The target is an ABM domain-containing protein from Gammaproteobacteria, and the sequence used may represent just one domain of it. The site considered here spans helices, strands and adjoining loops, and mixes hydrophobic with charged side chains.

Target sequence: MIIVHGTFPIRSEVRDDAISLMREMVMASRSEHGCVSYEFYVGLTDPNTLLLFQEWESVEALQGHYETDHMEDFLKALPEVLDGEISTRRYEVCSSQDDELDEEDDLMAPPSTPERKDRIIH

Starting binder, a 121-residue nanobody (VHH): QVQLQESGGGLEQPGGSLRLSCATSGVIPRIFFEGWYRQAPGKQRELVATFGVDDDPLYADFVEGRFTISRDNAKNTVYLQMNGLRPEDTAVYYCHALVLDLERPALGAYWGQGTQVTVSS

Co-folded model of the target and the binder:
């Protein structure tokens, strides 16, 4: 699984246009094969910096995302709403067993859920 | 790794002209837009001019038709022709590129080191 997040500083004067652009991008991206999650979030201390958080099943799915028509449309519109540098980071989640545990085991009911206290911070 | 290098800054008189250059080097995947920002002392960095994906130029309102952005794809170079210079144009000018690397894949923003433009008052 691939996790990507990035920050998008937007011009306050065109905030409504920026939100509309990003909403369209979210809706289009969520329909793609291999998209696990895709959403923009507003920063609490800098509300004109938006965080994009996305999860993809594979590198191939992420490759496909960058080749879509809606990605090209998004990138064409970005200069008009952007107020600075975009920052991105990519993470590869390595798990051979967890990828197969999509069991929404509603049998997660009582017998196996351990209670755990938080660790003491030193 | 994409590298951007600005040149062409300097000292000029009001009403004078300068031509800034931004050479792009390294492995160059797809550049979606490339252009110019500036930062005057005590001010935030602001967009001056940029090309988008369709090579349609976008200018900040303060440019008022005085600057022209152009591109030489054979040299991987973007230019800013600055005419009618004013003391208010005094700033460090930065080249900026938004780049899509399909092989990583990744979207990244790159900046040059800046070139000083000074217009005497």
């Amino acid at each position: 699984m691939i996790i990507v997040h990035g920050t998008f500083p937007i011009r306050s004067e065109v905030r409504d246009d920026a939100i509309s652009l990003m909403r369209e991008m979210v809706m289009a991206s969520r329909s793609e094969h291999g998209c696990v999650s895709y959403e923009f979030y507003v920063g609490l201390t800098d509300p004109n910096t938006l965080l994009l958080f996305q999860e993809w099943e594979s590198v191939e799915a992420l490759q496909g995302h960058y080749e879509t028509d809606h990605m090209e449309d998004f990138l064409k519109a970005l200069p008009e709403v952007l107020d600075g540098e975009i920052s991105t980071r990519r993470y590869e989640v390595c798990s051979s067993q967890d990828d197969e545990l999509d069991e929404e085991d509603d049998l997660m009911a009582p017998p196996s859920t351990p209670e755990r206290k938080d660790r003491i911070i030193h | 790794q994409v590298q951007l290098q600005e040149s062409g800054g300097g000292l000029e008189q009001p009403g004078g002209s300068l031509r800034l250059s931004c050479a792009t080097s390294g492995v160059i995947p797809r550049i979606f837009f490339e252009g110019w920002y500036r930062q005057a002392p005590g001010k935030q960095r602001e967009l001056v001019a940029t090309f988008g994906v369709d090579d349609d130029p976008l200018y900040a309102d303060f440019v008022e038709g005085r600057f022209t952005i152009s591109r030489d794809n054979a040299k991987n170079t973007v230019y800013l022709q600055m005419n009618g210079l004013r003391p208010e144009d005094t700033a460090v000018y930065y080249c900026h590129a938004l780049v899509l690397d399909l092989e990583r894949p990744a979207l990244g923003a790159y900046w040059g080191q800046g070139t000083q433009v000074t217009v005497s008052s």

Target and binder are modeled together, so every structure and binding outcome is a prediction rather than a measurement. Numbering is sequential along each chain and follows no antibody scheme. Substitutions are always in the binder and are made on the running best, initially the starting nanobody, which has no reliably modeled pose.

Design 1 introduces F32W in CDR1, D54E in CDR2, and L100H and R104K in CDR3. The binder's predicted hold on the target is looser. Both charges are conserved while two hydrophobic positions change size or polarity, but no dependable pose is available to explain the result.

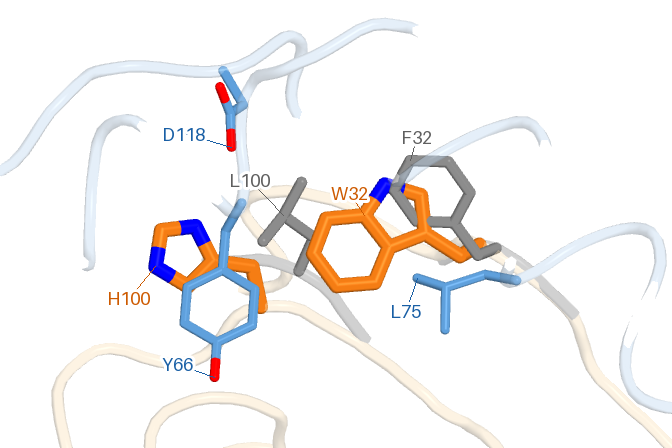
F32W and L100H with target Y66, L75 and D118, the old binder overlaid on the new pose; in close-ups, old side chains are gray, new ones orange and target residues blue. Throughout, dashed lines are the polar contacts of just the one model drawn; only those that persist from model to model count as bonds in the text.

In terms of predicted binding, design 2, with R30G in CDR1 plus D54N and R104N, is a step backward. It neutralizes a charge in each CDR, and the binder's placement stays uncertain.

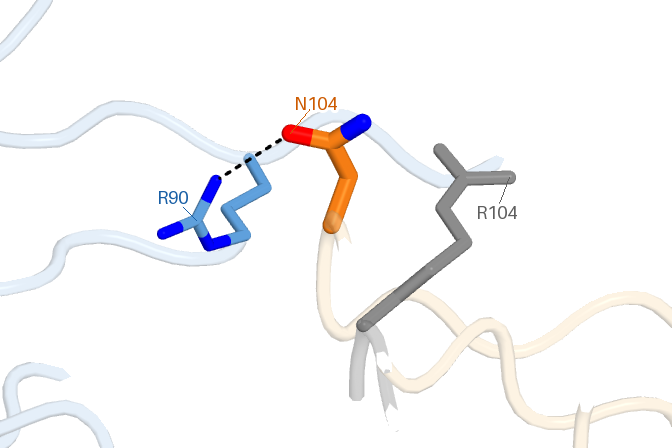
R104N with target R90.

The complex with design 3, the CDR2 variant V53W, is modeled to bind less tightly than the running best. The large indole offers more hydrophobic surface but yields no credible docking.

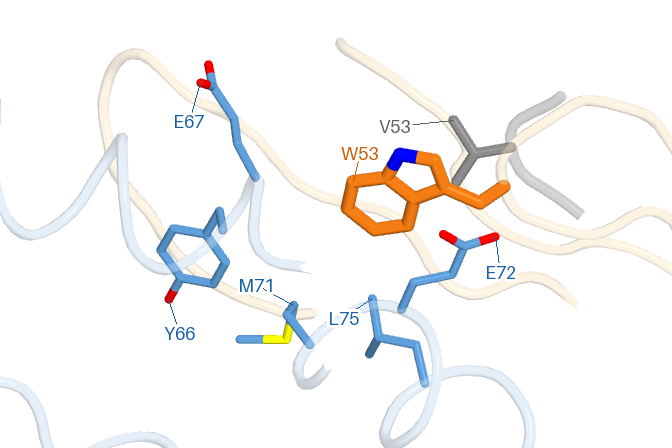
V53W with target Y66, E67, M71, E72 and L75, the old binder overlaid on the new pose.

For design 4, the CDR3 variant P105F, predicted affinity falls. Replacing proline frees the backbone and adds an aromatic ring, yet no contacts can be assigned in this background.

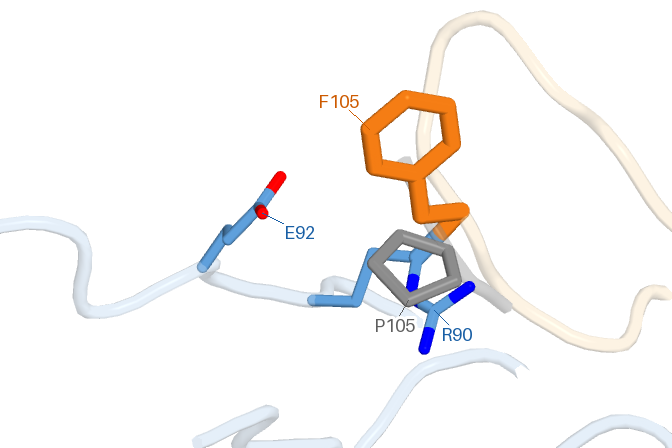
P105F with target R90 and E92, the old binder overlaid on the new pose.

Design 5 makes the CDR2 substitution L58I, and the predicted hold loosens. The side chain merely shifts its branch point, and the unresolved pose offers no explanation.

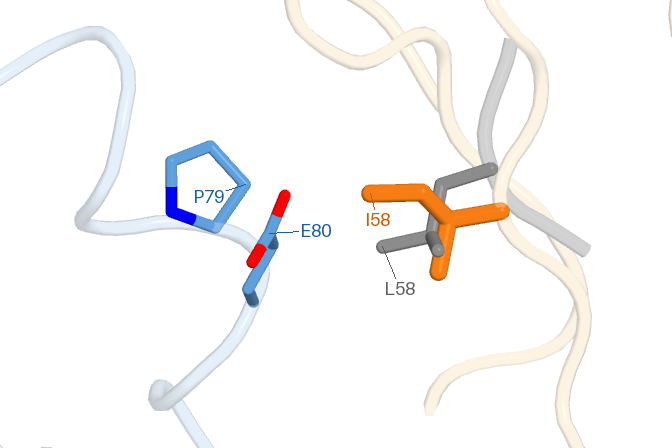
L58I with target P79 and E80.

Design 6, combining F32K and F33A in CDR1 with P105L, is neither a gain nor a loss in predicted binding. A pose does emerge: L105 lies against target L62, Q63, Y66 and R90, and its backbone hydrogen-bonds to Y66. K32 only grazes target L75, and A33 has no consistent partner. The starting nanobody remains the running best.

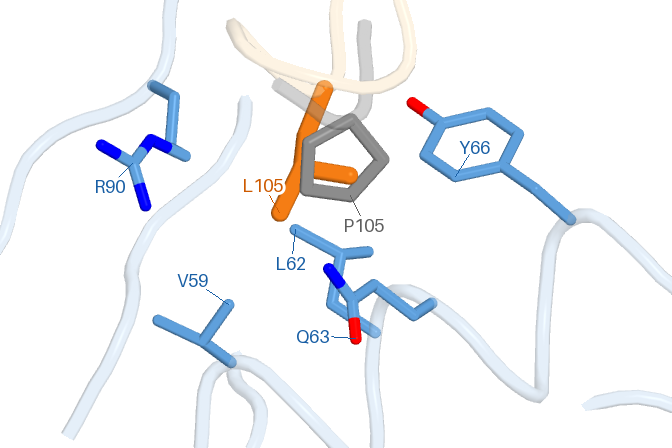
P105L with target V59, L62, Q63, Y66 and R90.

With R30F, F32L and D54Y, design 7 is expected to bind less tightly than the running best. Trading two charges for aromatic rings leaves the binder without a definite placement.

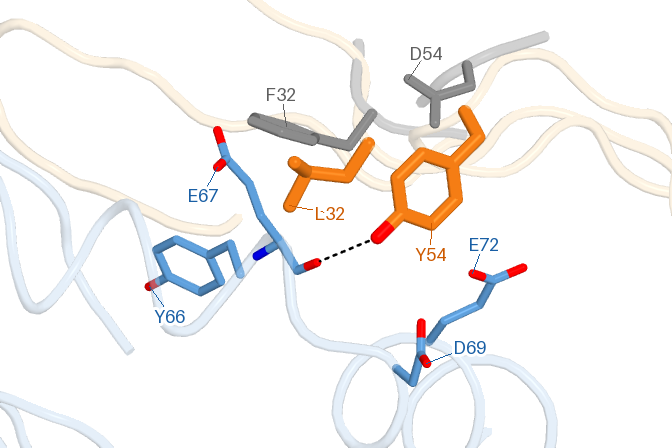
D54Y and F32L with target Y66, E67, D69 and E72, the old binder overlaid on the new pose.

For design 8, carrying F32L and the CDR3 substitutions L102T and P105L, computed affinity falls. Unlike design 6, it has no trustworthy pose, so L105 does not guarantee one.

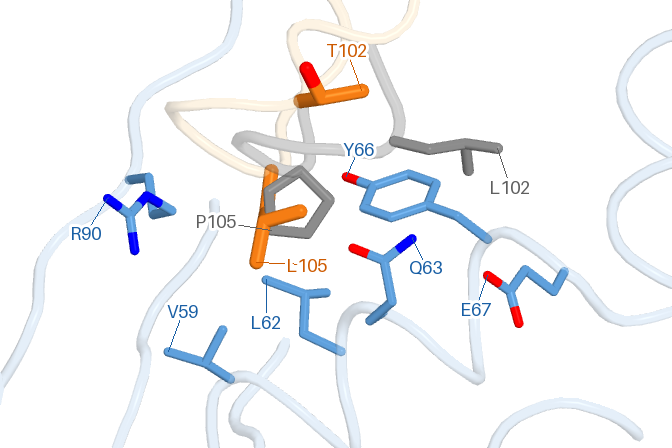
P105L and L102T with target V59, L62, Q63, Y66, E67 and R90.

Design 9 introduces F33A, G52F and P57T in CDR2, and G108F in CDR3. The predicted hold is far tighter, and the binder now has a defined pose. F52 rests on target K76 and P79, and F108 on target T88, while A33 and T57 make no persistent contact. Rings in place of glycines plausibly supply missing packing surface against both helix and strand, although no substitution is isolated. All four are carried forward.

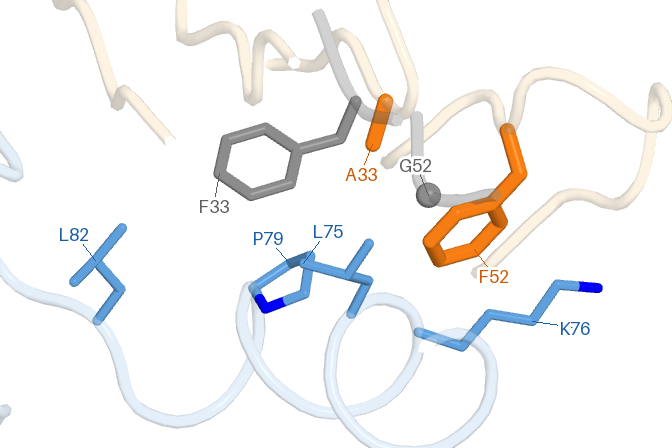
G52F and F33A with target L75, K76, P79 and L82.

In predicted binding, design 10, L58H, is a step backward. Histidine keeps leucine's packing on target E80 and adds a hydrogen bond to it, but F52 loses target P79 and F108 loses target T88. The new bond apparently does not compensate for the lost packing.

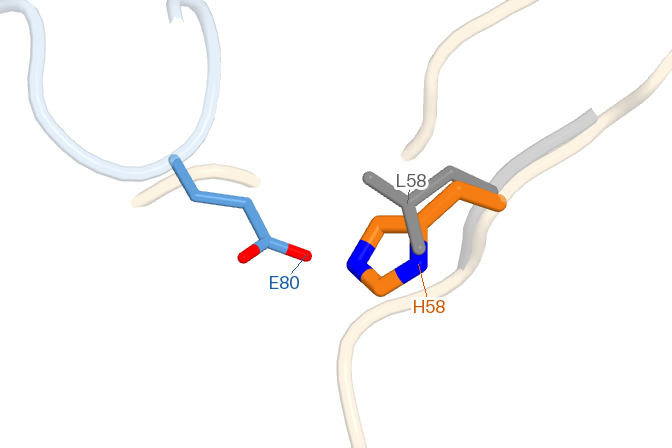
L58H with target E80.

The complex with design 11, R104L, is modeled to bind less tightly than the running best. Leucine removes the like-charge pairing of R104 with target R90, and its backbone hydrogen-bonds to that residue. However, F108 leaves target T88, which may offset the expected electrostatic relief.

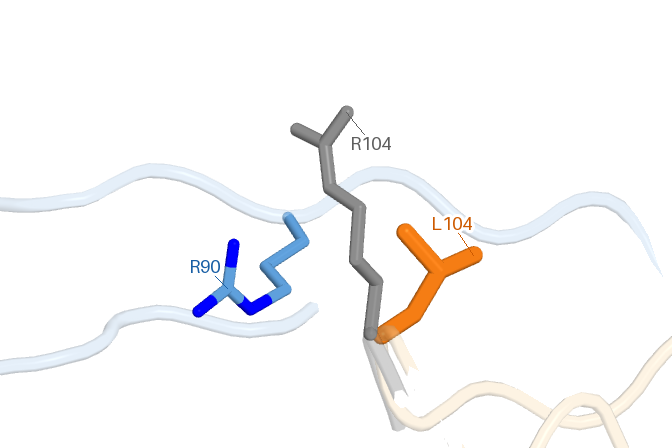
R104L with target R90.

For design 12, with F32N, L58I and A109Y in CDR3, predicted affinity falls steeply. F32 covers target E72, L75 and K76, whereas N32 retains only L75. I58 still meets target E80. Y109 reaches more of the target, adding L82 and G84, but lacks alanine's backbone-to-backbone hydrogen bond with I86. Binder Y37 and L98 also stop packing on target P79. Lost aromatic coverage and disrupted backbone pairing are both plausible causes.

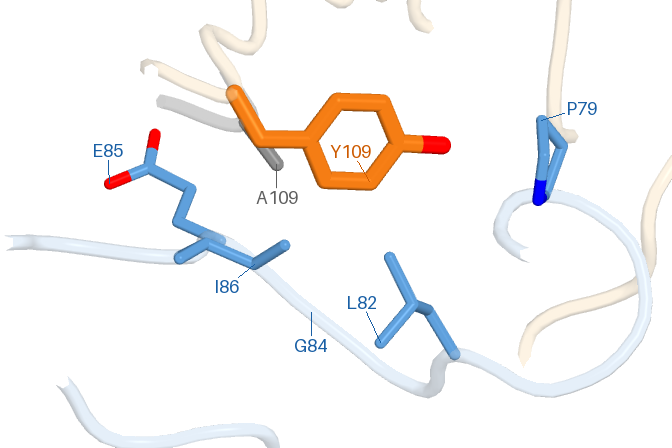
A109Y with target P79, L82, G84, E85 and I86.

Design 13 combines F32K with L98I, E103R and A106L in CDR3, and the predicted hold is far looser. K32 forms a salt bridge with target E72 but gives up K76. Position 98 loses target L78 and P79, position 103 loses its backbone bond to Q63, and position 106 moves from T88 to R90. The pose shifts, breaking the salt bridge between framework R45 and target D83, so blame cannot be apportioned.

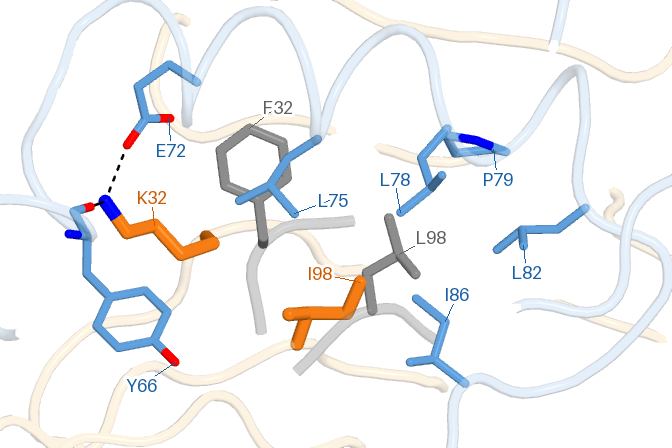
F32K and L98I with target Y66, E72, L75, L78, P79, L82 and I86.

Design 14, with F32R, L102Q and L107I, is a large step backward in modeled binding. R32 pairs with target E72 but no longer packs on E72 or K76, and position 102 remains peripheral. In CDR3, I107 exchanges leucine's contacts with target F8 and I86 for M71 and F74, and loses a backbone hydrogen bond to Y66. Branching close to the backbone may suit this hydrophobic patch poorly.

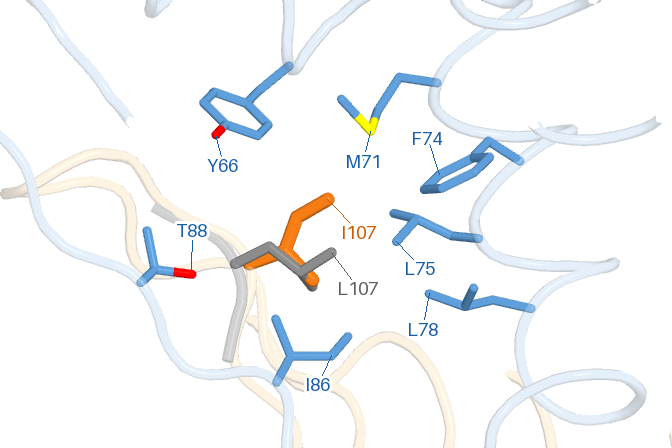
L107I with target Y66, M71, F74, L75, L78, I86 and T88.

With D54E, L100N, R104S and F108Y, design 15 is predicted to bind far less tightly than the running best, and the pose becomes unreliable. In the running best, D54 forms a salt bridge with target K76, L100 packs on Y66 and L75, and F108 on T88. Polar asparagine seems ill suited to replace L100, but any of the substitutions could contribute.

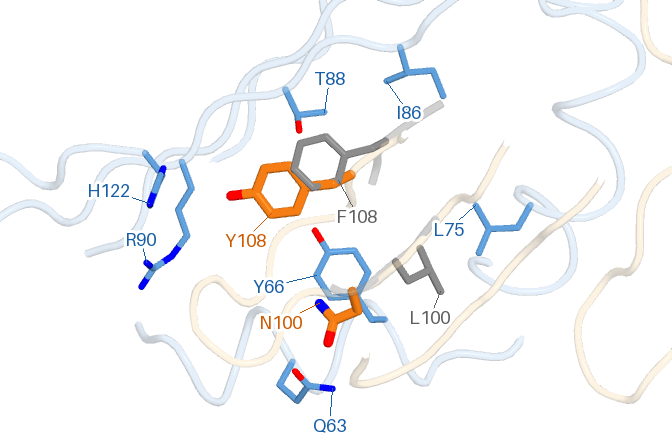
F108Y and L100N with target Q63, Y66, L75, I86, T88, R90 and H122.

For design 16, A106L alone, predicted affinity rises. Alanine touches only target T88, whereas leucine spans V4, T88, R89 and R90, probably filling space over the strands. R104 exchanges its like-charge encounter with target R90 for a backbone hydrogen bond. The gain comes despite L107 losing target I86 and F108 losing T88, so that F108 contact is not essential. A106L is carried forward, showing how a failed combination such as design 13 can conceal a useful substitution.

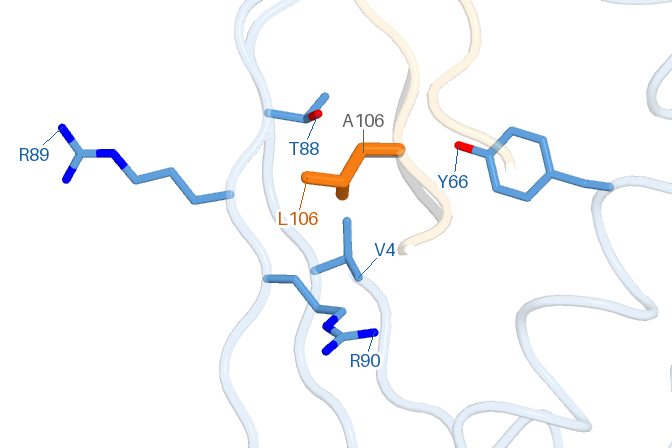
A106L with target V4, Y66, T88, R89 and R90.

Design 17 introduces R30E, E103V and P105L, and the predicted hold is neither tighter nor looser. Position 30 stays clear of the target and position 103 remains marginal. L105 keeps proline's contacts with target L62, Q63 and Y66 and adds a backbone hydrogen bond to Y66, while L107 stops packing on Y66. These changes may cancel, and none is retained.

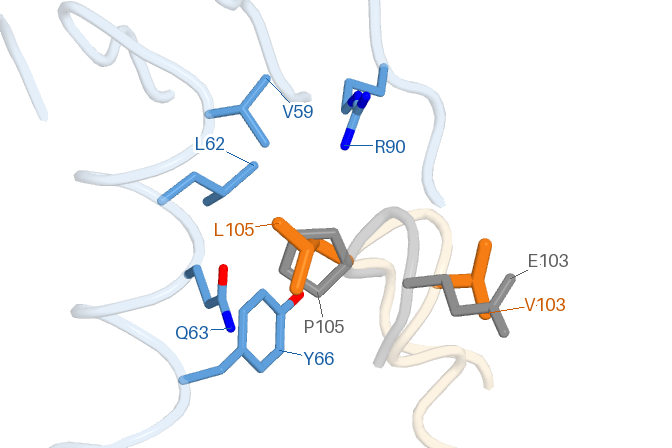
P105L and E103V with target V59, L62, Q63, Y66 and R90.

In predicted binding, design 18, with E34M in CDR1, L98I and P105F, improves on the running best. Position 34 has no lasting target contact before or after, and I98 preserves packing on target L78 and P79. F105 keeps proline's contacts, adds a backbone hydrogen bond to target Y66 and, unlike L105, reaches V59. L107 regains target I86 but sheds its packing on Y66, and L106 loses T88 and R89. The ring's reach is a plausible contributor, but the credit is shared, and P105F alone lowered predicted binding in the starting background. All three are carried forward.

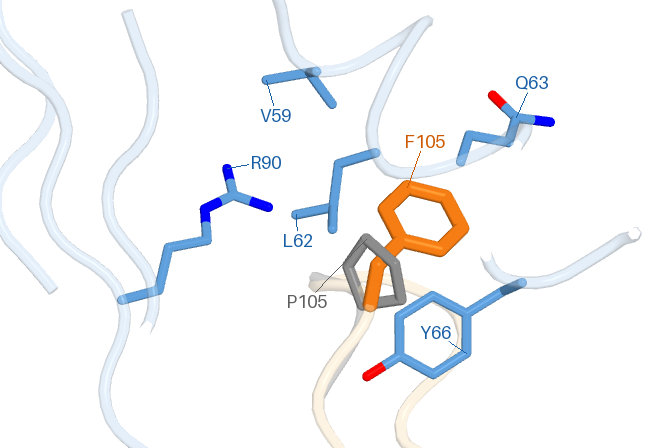
P105F with target V59, L62, Q63, Y66 and R90.

Design 18 is the overall best, with a confidently modeled interface and far stronger predicted binding than the start. It carries F33A, E34M, G52F, P57T, L98I, P105F, A106L and G108F.

Its sequence: QVQLQESGGGLEQPGGSLRLSCATSGVIPRIFAMGWYRQAPGKQRELVATFFVDDDTLYADFVEGRFTISRDNAKNTVYLQMNGLRPEDTAVYYCHAIVLDLERFLLFAYWGQGTQVTVSS

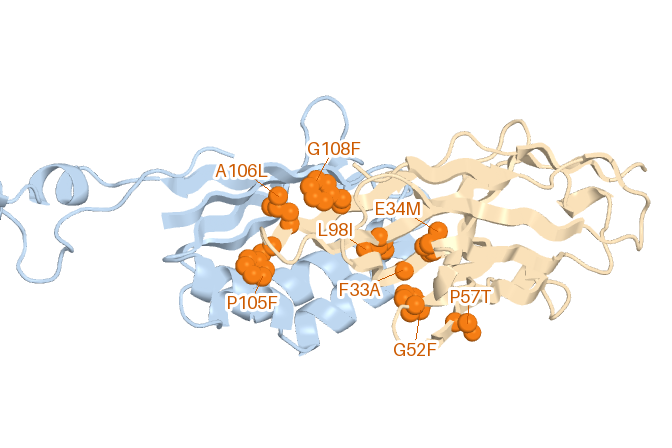
The whole final complex, with the target pale blue, the binder pale orange and side chains that differ from the start as orange spheres.

The predictions favor a binder whose CDR3 lays hydrophobic side chains across the target's helices and strands: phenylalanine at 105 against V59, L62, Q63 and Y66, leucine at 106 against V4 and R90, and leucine at 107 against F8, L75 and I86. Aliphatic residues at 98 and 100 cover target L78 and P79, and Y66 and L75, respectively. The loop's backbone hydrogen-bonds to target Y66, I86, T88 and R90, with a small residue at 109 appearing to suit the pairing with I86.

Outside CDR3, the favored models place aromatic rings at 32 and 52 over the target helix from E72 to P79, leucine at 58 on E80, and aspartates at 54 and 56 beside K76. The framework also contributes, with Y37 and L47 on target P79, R45 paired with D83, and W111 against D83 to E85. The predictions argue against trading packing for an extra polar bond, as with histidine at 58. More tentatively, because these occur only in combinations, they disfavor polar residues at 32 or 100, isoleucine at 107 and a bulky side chain at 109.